# A nanobody against an alphaproteobacterial SCP2 domain-containing protein

The binder covers a patch of strands and adjoining loops on an SCP2 domain-containing protein from Alphaproteobacteria. The strands present aromatic and polar side chains, including two glutamates, while the loops add several aspartates and a lysine.

Target sequence: MRHHLDSAEENLLIWDIRRNLRIENFPMNEAVLQIHITDAPKKTSNWWFVFNGKERPDVGYLDPSLDVDLYIETNLSSLTKVWLGEGSHTSEAEANSFQLEGSQKLIETFESWFGSSKFASIPKLAIAS

Starting nanobody: QVQLVESGGGLVQAGGSLRLSCGASGTDDFFRNMGWYRQASGKQRELVASIRVAGKKDYADSVKGRFTISRDNAKNTVYLQMNSLKPEDTAVYYCKASGTRNDKEYDYWGQGTQVTVSS

A model of the two together, with the target as the first chain:
């Protein structure tokens, strides 16, 4: 059951990410990405993207009981800036508020498969780890 | 109110095995780190094993190769399989769970379960 009950800002952001990930560049056939938005409300602070083949991942806020291949810890502002290509001021992403843990393959290729919003300029992202 | 509840402790002969479990209740918080610490009588509490969300595990040197940590993220549950137990493993074993909420770090501790290894 993946029905979302509201239009909270983090829900809209996660949906946009799911729609616009560059799946063709994803380096694994199967993986689980977890995004933890540390300042979101408790029920919408953790999101799991379950990649299975070349289809767009299933996304939900209920833990699927799968091993996590990449964990991202961030806050809403930083996730938004990264997704929009350096935020509203075209600044670089905040390194301390966007931390990646897990598969080195996923981390090293992050810019290639994560992409950005259709409304962002095409940025070159600096990813702290 | 968050409660971590350990189970699986007890008395076992040297060379034996025990499996500890620790479940969280009273929260649907996500725990980035879960682990086990132990405290022998008259000694300071020490890390035994810990496990992160993406599977990174850390063990004390004294238990490497004998103990295995694992977790079930959906149930907020962490496990410690203890094999080849030695009298030196006798201690109270405590579960710890930690993470970040509202940009603040938080920790929870269980009340402990006794493990006694007889020679």
């Amino acid at each position: 059951m993946r029905h979302h009950l509201d239009s909270a800002e983090e829900n809209l952001l996660i949906w946009d990410i799911r729609r616009n990930l560059r799946i063709e560049n994803f380096p694994m056939n199967e993986a689980v990405l977890q995004i933890h938005i540390t300042d979101a409300p408790k029920k919408t602070s953790n999101w799991w993207f379950v990649f299975n083949g070349k289809e767009r991942p299933d996304v939900g806020y209920l833990d699927p009981s799968l091993d996590v291949d990449l964990y991202i810890e961030t806050n809403l502002s930083s996730l938004t800036k990264v997704w929009l290509g350096e935020g509203s001021h075209t600044s670089e992403a905040e390194a301390n508020s966007f931390q990646l843990e897990g598969s080195q393959k996923l981390i090293e290729t992050f810019e290639s498969w994560f992409g950005s919003s259709k409304f962002a300029s095409i940025p070159k992202l600096a990813i702290a780890s | 109110q968050v409660q971590l509840v350990e189970s699986g402790g007890g008395l076992v002969q040297a060379g034996g095995s025990l499996r500890l479990s620790c479940g969280a209740s009273g929260t649907d918080d996500f725990f980035r780190n879960m682990g086990w610490y132990r405290q022998a009588s008259g000694k300071q509490r020490e890390l035994v094993a810990s496990i992160r969300v993406a599977g990174k595990k850390d063990y004390a040197d004294s238990v490497k190769g004998r103990f295995t940590i694992s977790r079930d993220n959906a149930k907020n549950t962490v496990y410690l399989q203890m094999n080849s137990l030695k009298p030196e493993d006798t201690a109270v074993y405590y579960c710890k769970a930690s993470g970040t909420r509202n940009d603040k770090e938080y920790d929870y501790w269980g009340q402990g379960t006794q493990v006694t290894v007889s020679s």

Numbering is sequential along each chain, without an antibody scheme. All structures and binding changes here are computed predictions, not laboratory measurements.

Initially, the binder's CDR1 reaches target Q34, K42, Y71 and E73, CDR2 meets target V68, Y71 and E101, and CDR3 runs along target H36 and T38. Each mutant is built on and compared with the baseline, the best design so far. Substitutions always refer to the binder.

## 1. N102D/D103E

In CDR3, N102 shares a backbone hydrogen bond with target T38. D103 also hydrogen-bonds to T38 and lies near the like-charged target D39.

Following N102D/D103E, predicted binding is greatly reduced, and the starting design stays as the baseline. The model cannot place the mutant reliably. Added negative charge beside target D39 is a plausible cause.

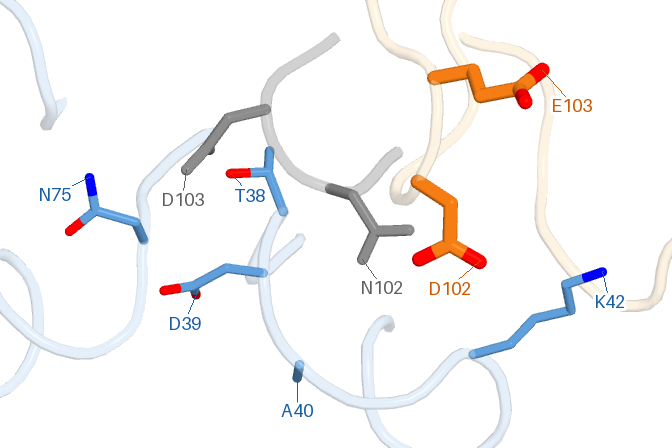
N102D/D103E overlaid on the baseline pose near target T38, D39 and K42, with old side chains gray, new ones orange and target residues blue. These views use one predicted model apiece and draw its polar contacts as dashes; only those that persist from model to model count as bonds in the text.

## 2. D29E/R32H/N102I

In CDR1, D29 forms a salt bridge with target K42, while R32 rests on target Y71 and pairs with target E73. N102 bonds to the backbone of target T38.

This combination plainly impairs predicted binding and is dropped. No dependable pose emerges. Histidine is shorter than arginine and mostly uncharged, so it may fail to hold target E73, though the other substitutions could also contribute.

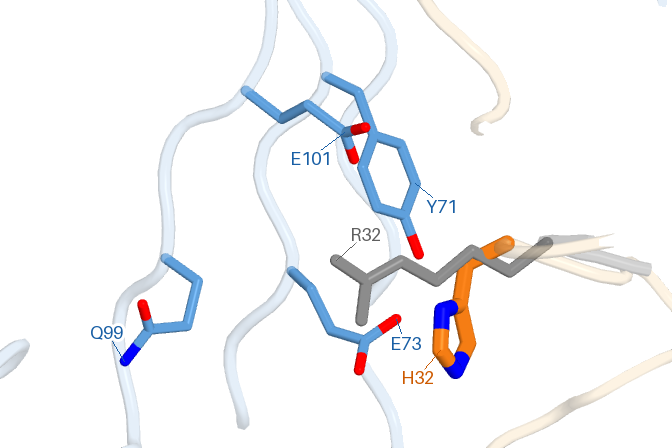
R32H with target Y71, E73 and E101.

## 3. N33I/R101T/N102Y

N33 in CDR1 has no consistent target contact, R101 in CDR3 only grazes target T38 and K42, and N102 makes its backbone bond to target T38.

This variant is about level with the baseline in predicted binding and is not kept. Y102 preserves the backbone bond, lies against target A40 and P41, and hydrogen-bonds to the backbone of target K42. I33 and T101 contribute little contact, while binder R52 trades packing on target E101 for a salt bridge. The added contacts bring no evident net benefit.

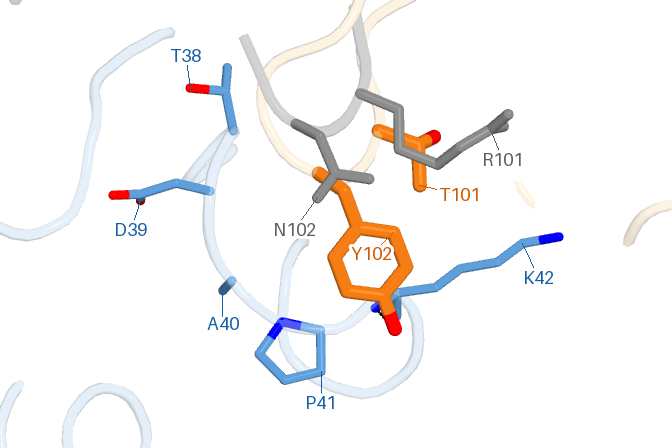
N102Y and R101T beside target T38, A40, P41 and K42.

## 4. F30H/T100H/D103S

F30 in CDR1 lies against target Q34 and Y71. In CDR3, T100 makes a backbone hydrogen bond to target H36 and touches target T38, to which D103 hydrogen-bonds.

Introduce F30H/T100H/D103S and the result is a steep decline in predicted binding, so the baseline stands. The binding geometry is uncertain. A histidine ring at 100 may crowd the approach to target H36, but its effect cannot be separated from the others.

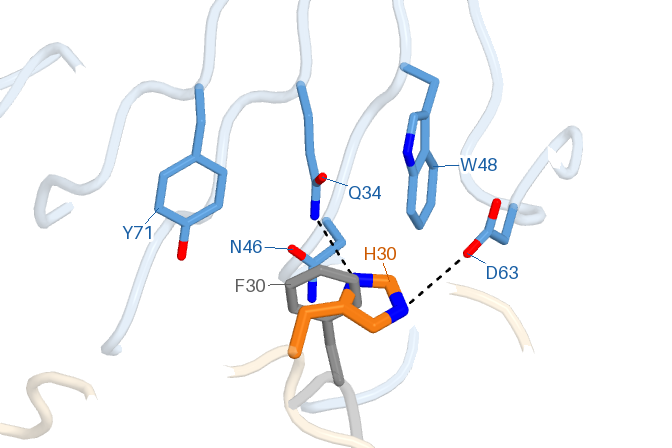
F30H among target Q34, W48, D63 and Y71.

## 5. N33D/R101T

N33 makes no lasting contact, and R101 brushes target T38 and K42.

Following N33D/R101T, predicted binding is plainly enhanced, and this mutant becomes the baseline. T101 now packs against target K42, while D33 stays out of steady contact. Elsewhere, binder F30 reaches target H36, binder R52 gains a salt bridge to target E101, and binder K56 touches that same glutamate. Binder D103 loses a hydrogen bond to target T38, although their backbones pair.

Removing a positive charge near target K42 may help. However, R101T also appears in the neutral third mutant, so it cannot take sole credit.

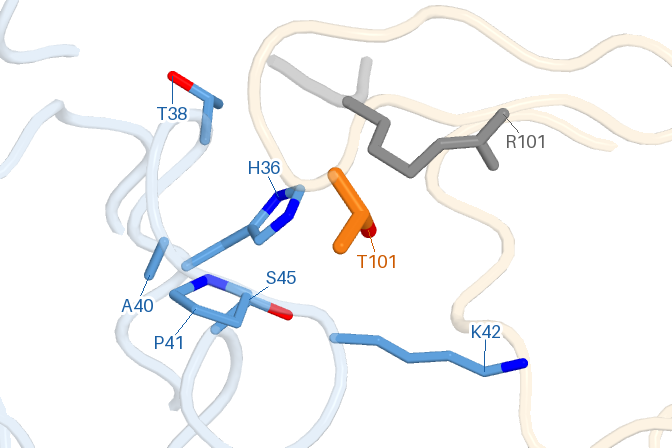
R101T near target T38, K42 and S45.

## 6. R32G/R52F/N102L

R32 engages target Y71 and E73, R52 in CDR2 pairs with target E101, and N102 now bonds to the backbone of target T38 and A40.

This set severely impairs predicted binding and is discarded. The model finds no convincing placement. Neither glycine nor phenylalanine can form a salt bridge, so the target's glutamates probably lose their partners.

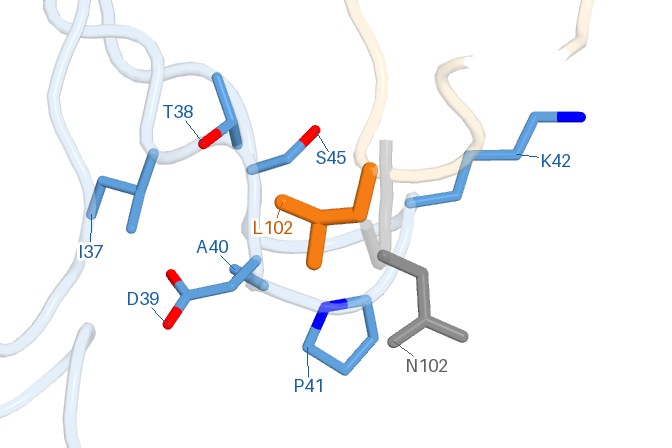
N102L overlaid on the baseline pose beside target T38, A40 and P41.

## 7. D29I/T101P

D29 forms a salt bridge with target K42, and T101 packs against the same lysine.

The D29I/T101P variant is predicted to bind much more weakly than the baseline, which is retained. Its pose is unresolved. Isoleucine removes the complementary charge, and proline may bend CDR3 away from the shape needed for backbone pairing.

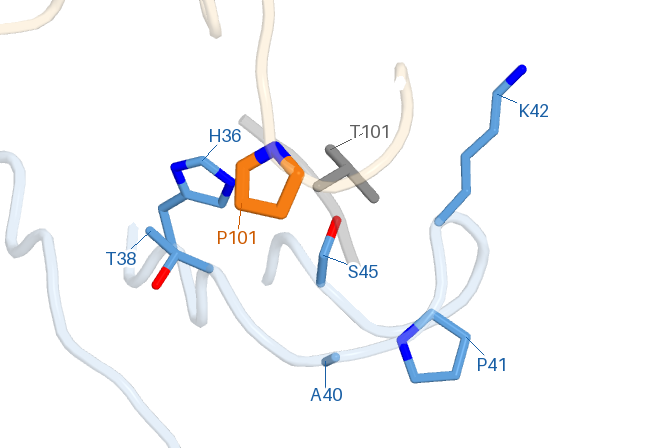
T101P overlaid on the baseline pose near target H36, T38 and K42.

## 8. R52G/A54S

Both CDR2 residues rest against target E101, with R52 also supplying a salt bridge.

Introduce R52G/A54S and predicted binding falls sharply, leaving the baseline unchanged. No trustworthy complex results. Serine is a small change from alanine, so losing the arginine's reach and charge seems the likelier cause, though it is not tested alone.

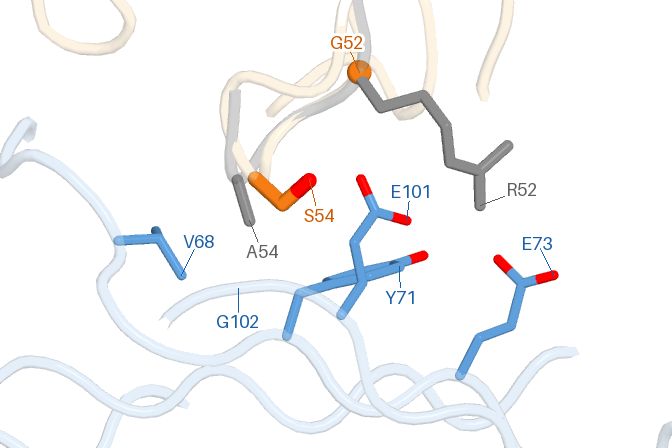
R52G/A54S overlaid on the baseline pose near target Y71, E73 and E101.

## 9. D29Y/V53T/T100S

D29 pairs with target K42, V53 in CDR2 sits on target V68 and Y71, and T100 contacts target H36 and T38.

Following these substitutions, predicted binding is much reduced, and none is kept. The mutant cannot be positioned with confidence. It gives up an acidic side chain, puts a hydroxyl on a hydrophobic patch and removes a methyl group near target T38, any of which could be costly.

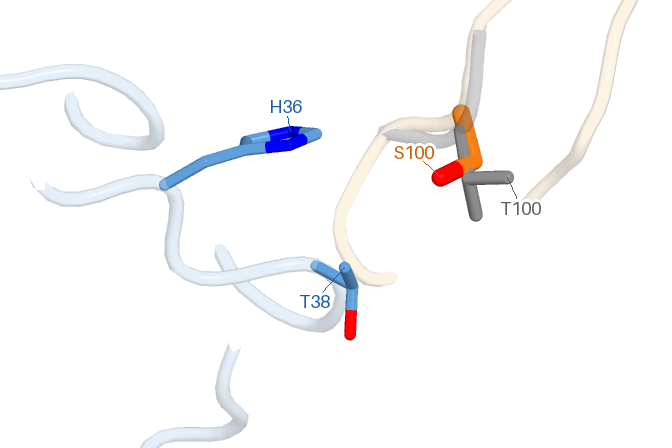
T100S overlaid on the baseline pose beside target H36 and T38.

## 10. D28V/F30R/R52T

D28 in CDR1 forms a salt bridge with target K42. F30 touches target Q34, H36, N46 and Y71, and R52 pairs with target E101.

This trio strongly impairs predicted binding and is set aside. No reliable pose is available. Removing both salt bridges while placing a long, charged side chain at 30 may be more than the interface tolerates.

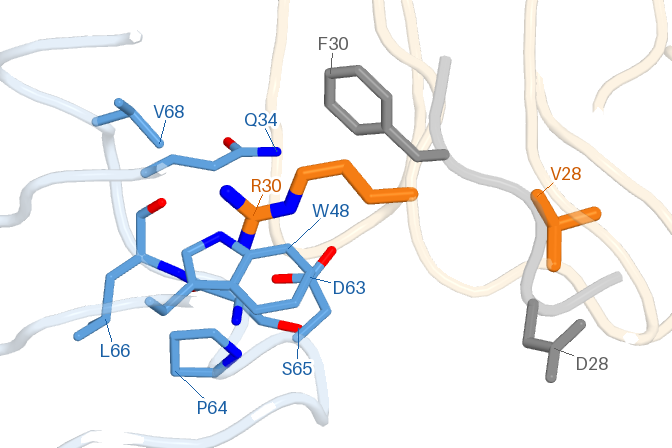
F30R and D28V overlaid on the baseline pose near target Q34, W48, D63 and L66.

## 11. R32K/D103E

R32 contacts target Y71 and E73. D103 pairs with the backbone of target T38 and sits against target D39.

Although both substitutions conserve charge, this variant is a far weaker predicted binder, and the baseline holds. K32 and E103 keep their predecessors' contacts. Elsewhere, binder D29 gains packing on target K42, but the binder loses D28's salt bridge to target K42, F30's contact with target H36 and K56's with target E101. Altered side-chain geometry may shift the binder, though the local contacts do not explain so large a drop.

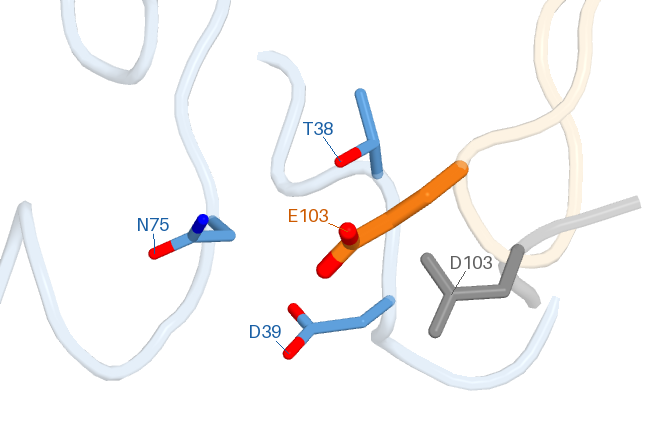
D103E beside target T38 and D39.

## 12. F30S/T100V/D107E

F30 lies against target Q34, H36, N46 and Y71. T100 contacts target H36 and T38, while D107 in CDR3 has no stable contact.

Introduce F30S/T100V/D107E and predicted binding plainly improves, making this the baseline. S30 hydrogen-bonds to target D63 through both side chain and backbone. V100 keeps threonine's contacts, suggesting that the hydroxyl is dispensable, and E107 makes no steady contact. Binder R52 adds a salt bridge to target E73, while binder D28 loses its bridge to target K42.

A small polar residue at 30 may let CDR1 settle against target D63, but the gain belongs to the three substitutions together.

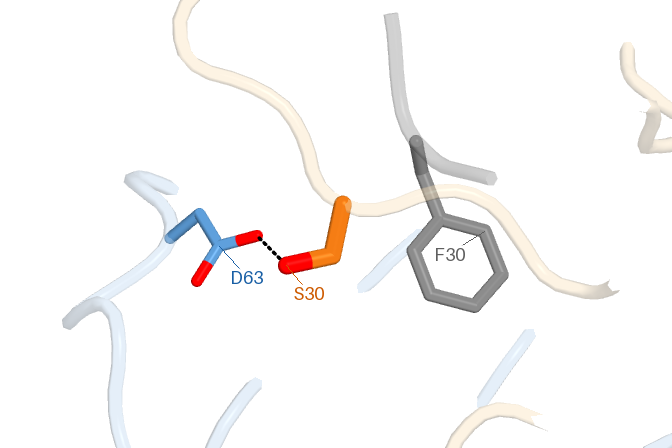
F30S beside target D63, with the previous binder overlaid on the new pose.

## 13. D29S/R32S/D103N

D29 now only skims target K42 and D63. R32 still engages target Y71 and E73, and D103 lies along target T38 and D39.

Following D29S/R32S/D103N, predicted binding is greatly reduced, so the baseline remains. The model settles on no clear pose. Asparagine should ease repulsion from target D39, but any benefit may be outweighed by losing the R32 salt bridge.

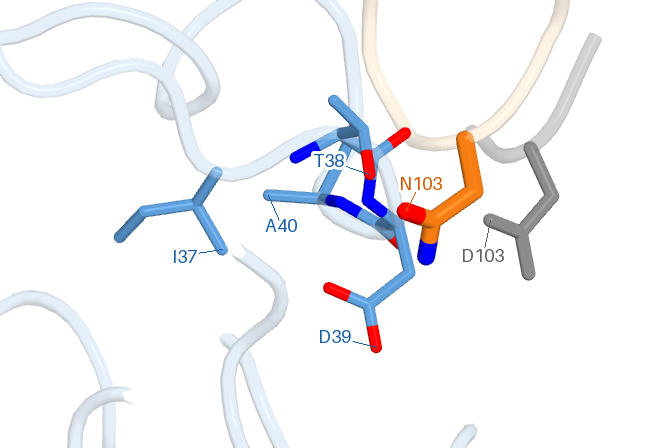
D103N overlaid on the baseline pose near target T38, D39 and A40.

## 14. R32F/N102L/D103E

R32 contacts target Y71 and E73. N102 and D103 both pair with the backbone of target T38, and N102 also with that of target A40.

These substitutions badly impair predicted binding and are not carried forward. The placement is again uncertain. Phenylalanine could pack on target Y71 but cannot balance E73, and the CDR3 changes may disturb the loop.

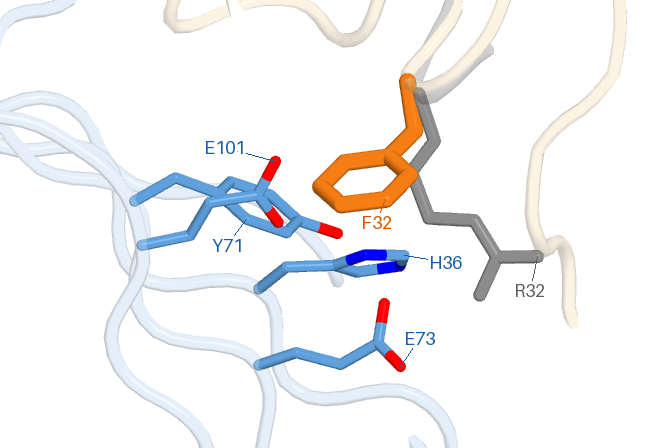
R32F overlaid on the baseline pose near target H36, Y71 and E73.

## 15. R32Y/R52Y

R32 rests on target Y71 and pairs with target E73, while R52 bridges target E73 and E101.

The R32Y/R52Y variant is expected to bind far more weakly than the baseline and is dropped. It yields no credible pose. Tyrosines offer packing and hydrogen bonds but no positive charge, which these glutamates appear to favor.

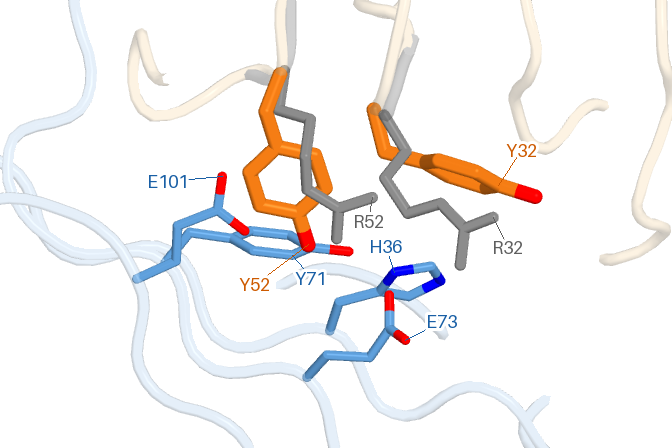
R32Y/R52Y overlaid on the baseline pose near target Y71, E73 and E101.

## 16. D29E/D103F

D29 makes only glancing contact with target K42 and D63. D103 pairs with the backbone of target T38 and touches target D39.

Introduce D29E/D103F and predicted binding declines steeply, so the baseline is kept. No pose is dependable enough to reveal why. Phenylalanine may be too bulky beside target D39, or the longer glutamate may unsettle CDR1.

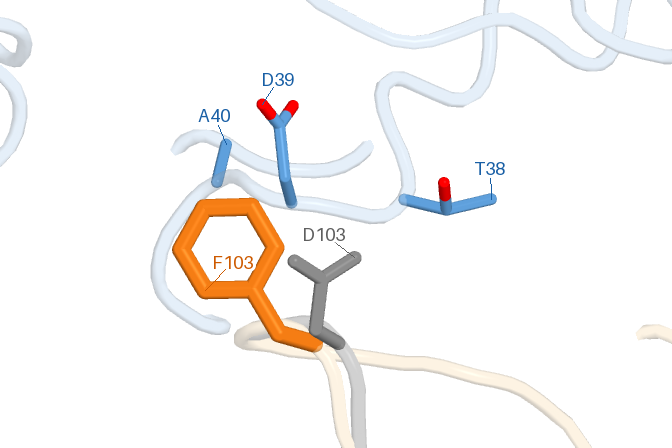
D103F overlaid on the baseline pose beside target T38, D39 and A40.

## What this target favors

The best design is mutant 12, carrying F30S/N33D/T100V/R101T/D107E. It is predicted to bind far better than the starting nanobody, with moderate confidence in the modelled interface.

Final sequence: QVQLVESGGGLVQAGGSLRLSCGASGTDDSFRDMGWYRQASGKQRELVASIRVAGKKDYADSVKGRFTISRDNAKNTVYLQMNSLKPEDTAVYYCKASGVTNDKEYEYWGQGTQVTVSS

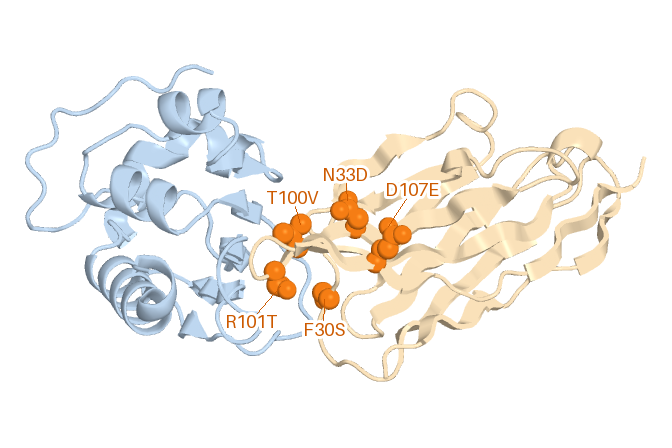
The final complex, with the target pale blue, the binder pale orange and side chains that differ from the start as orange spheres.

The predictions favor arginines at binder positions 32 and 52, facing target E73 and E101. Binder R32 and V53 pack against target Y71. Serine at binder position 30 suits target D63, and the binder's framework N73 hydrogen-bonds to the backbone of target L66.

CDR3 attaches largely through its backbone, with binder V100, N102 and D103 bonding along target H36, T38 and A40. Compact, branched side chains suit binder positions 100 and 101, where valine meets target T38 and threonine meets target K42 and S45. Binder position 102 can accommodate tyrosine, without a clear predicted gain.

The predictions argue against replacing either arginine, even with lysine at 32, and against proline within this CDR3 stretch. They also favor keeping binder D29 and D103, despite the former's slight final contact and the latter's acidic neighbor, since every mutant altering either fares worse. All substitutions are tested in combination, so these preferences remain inferences about individual positions.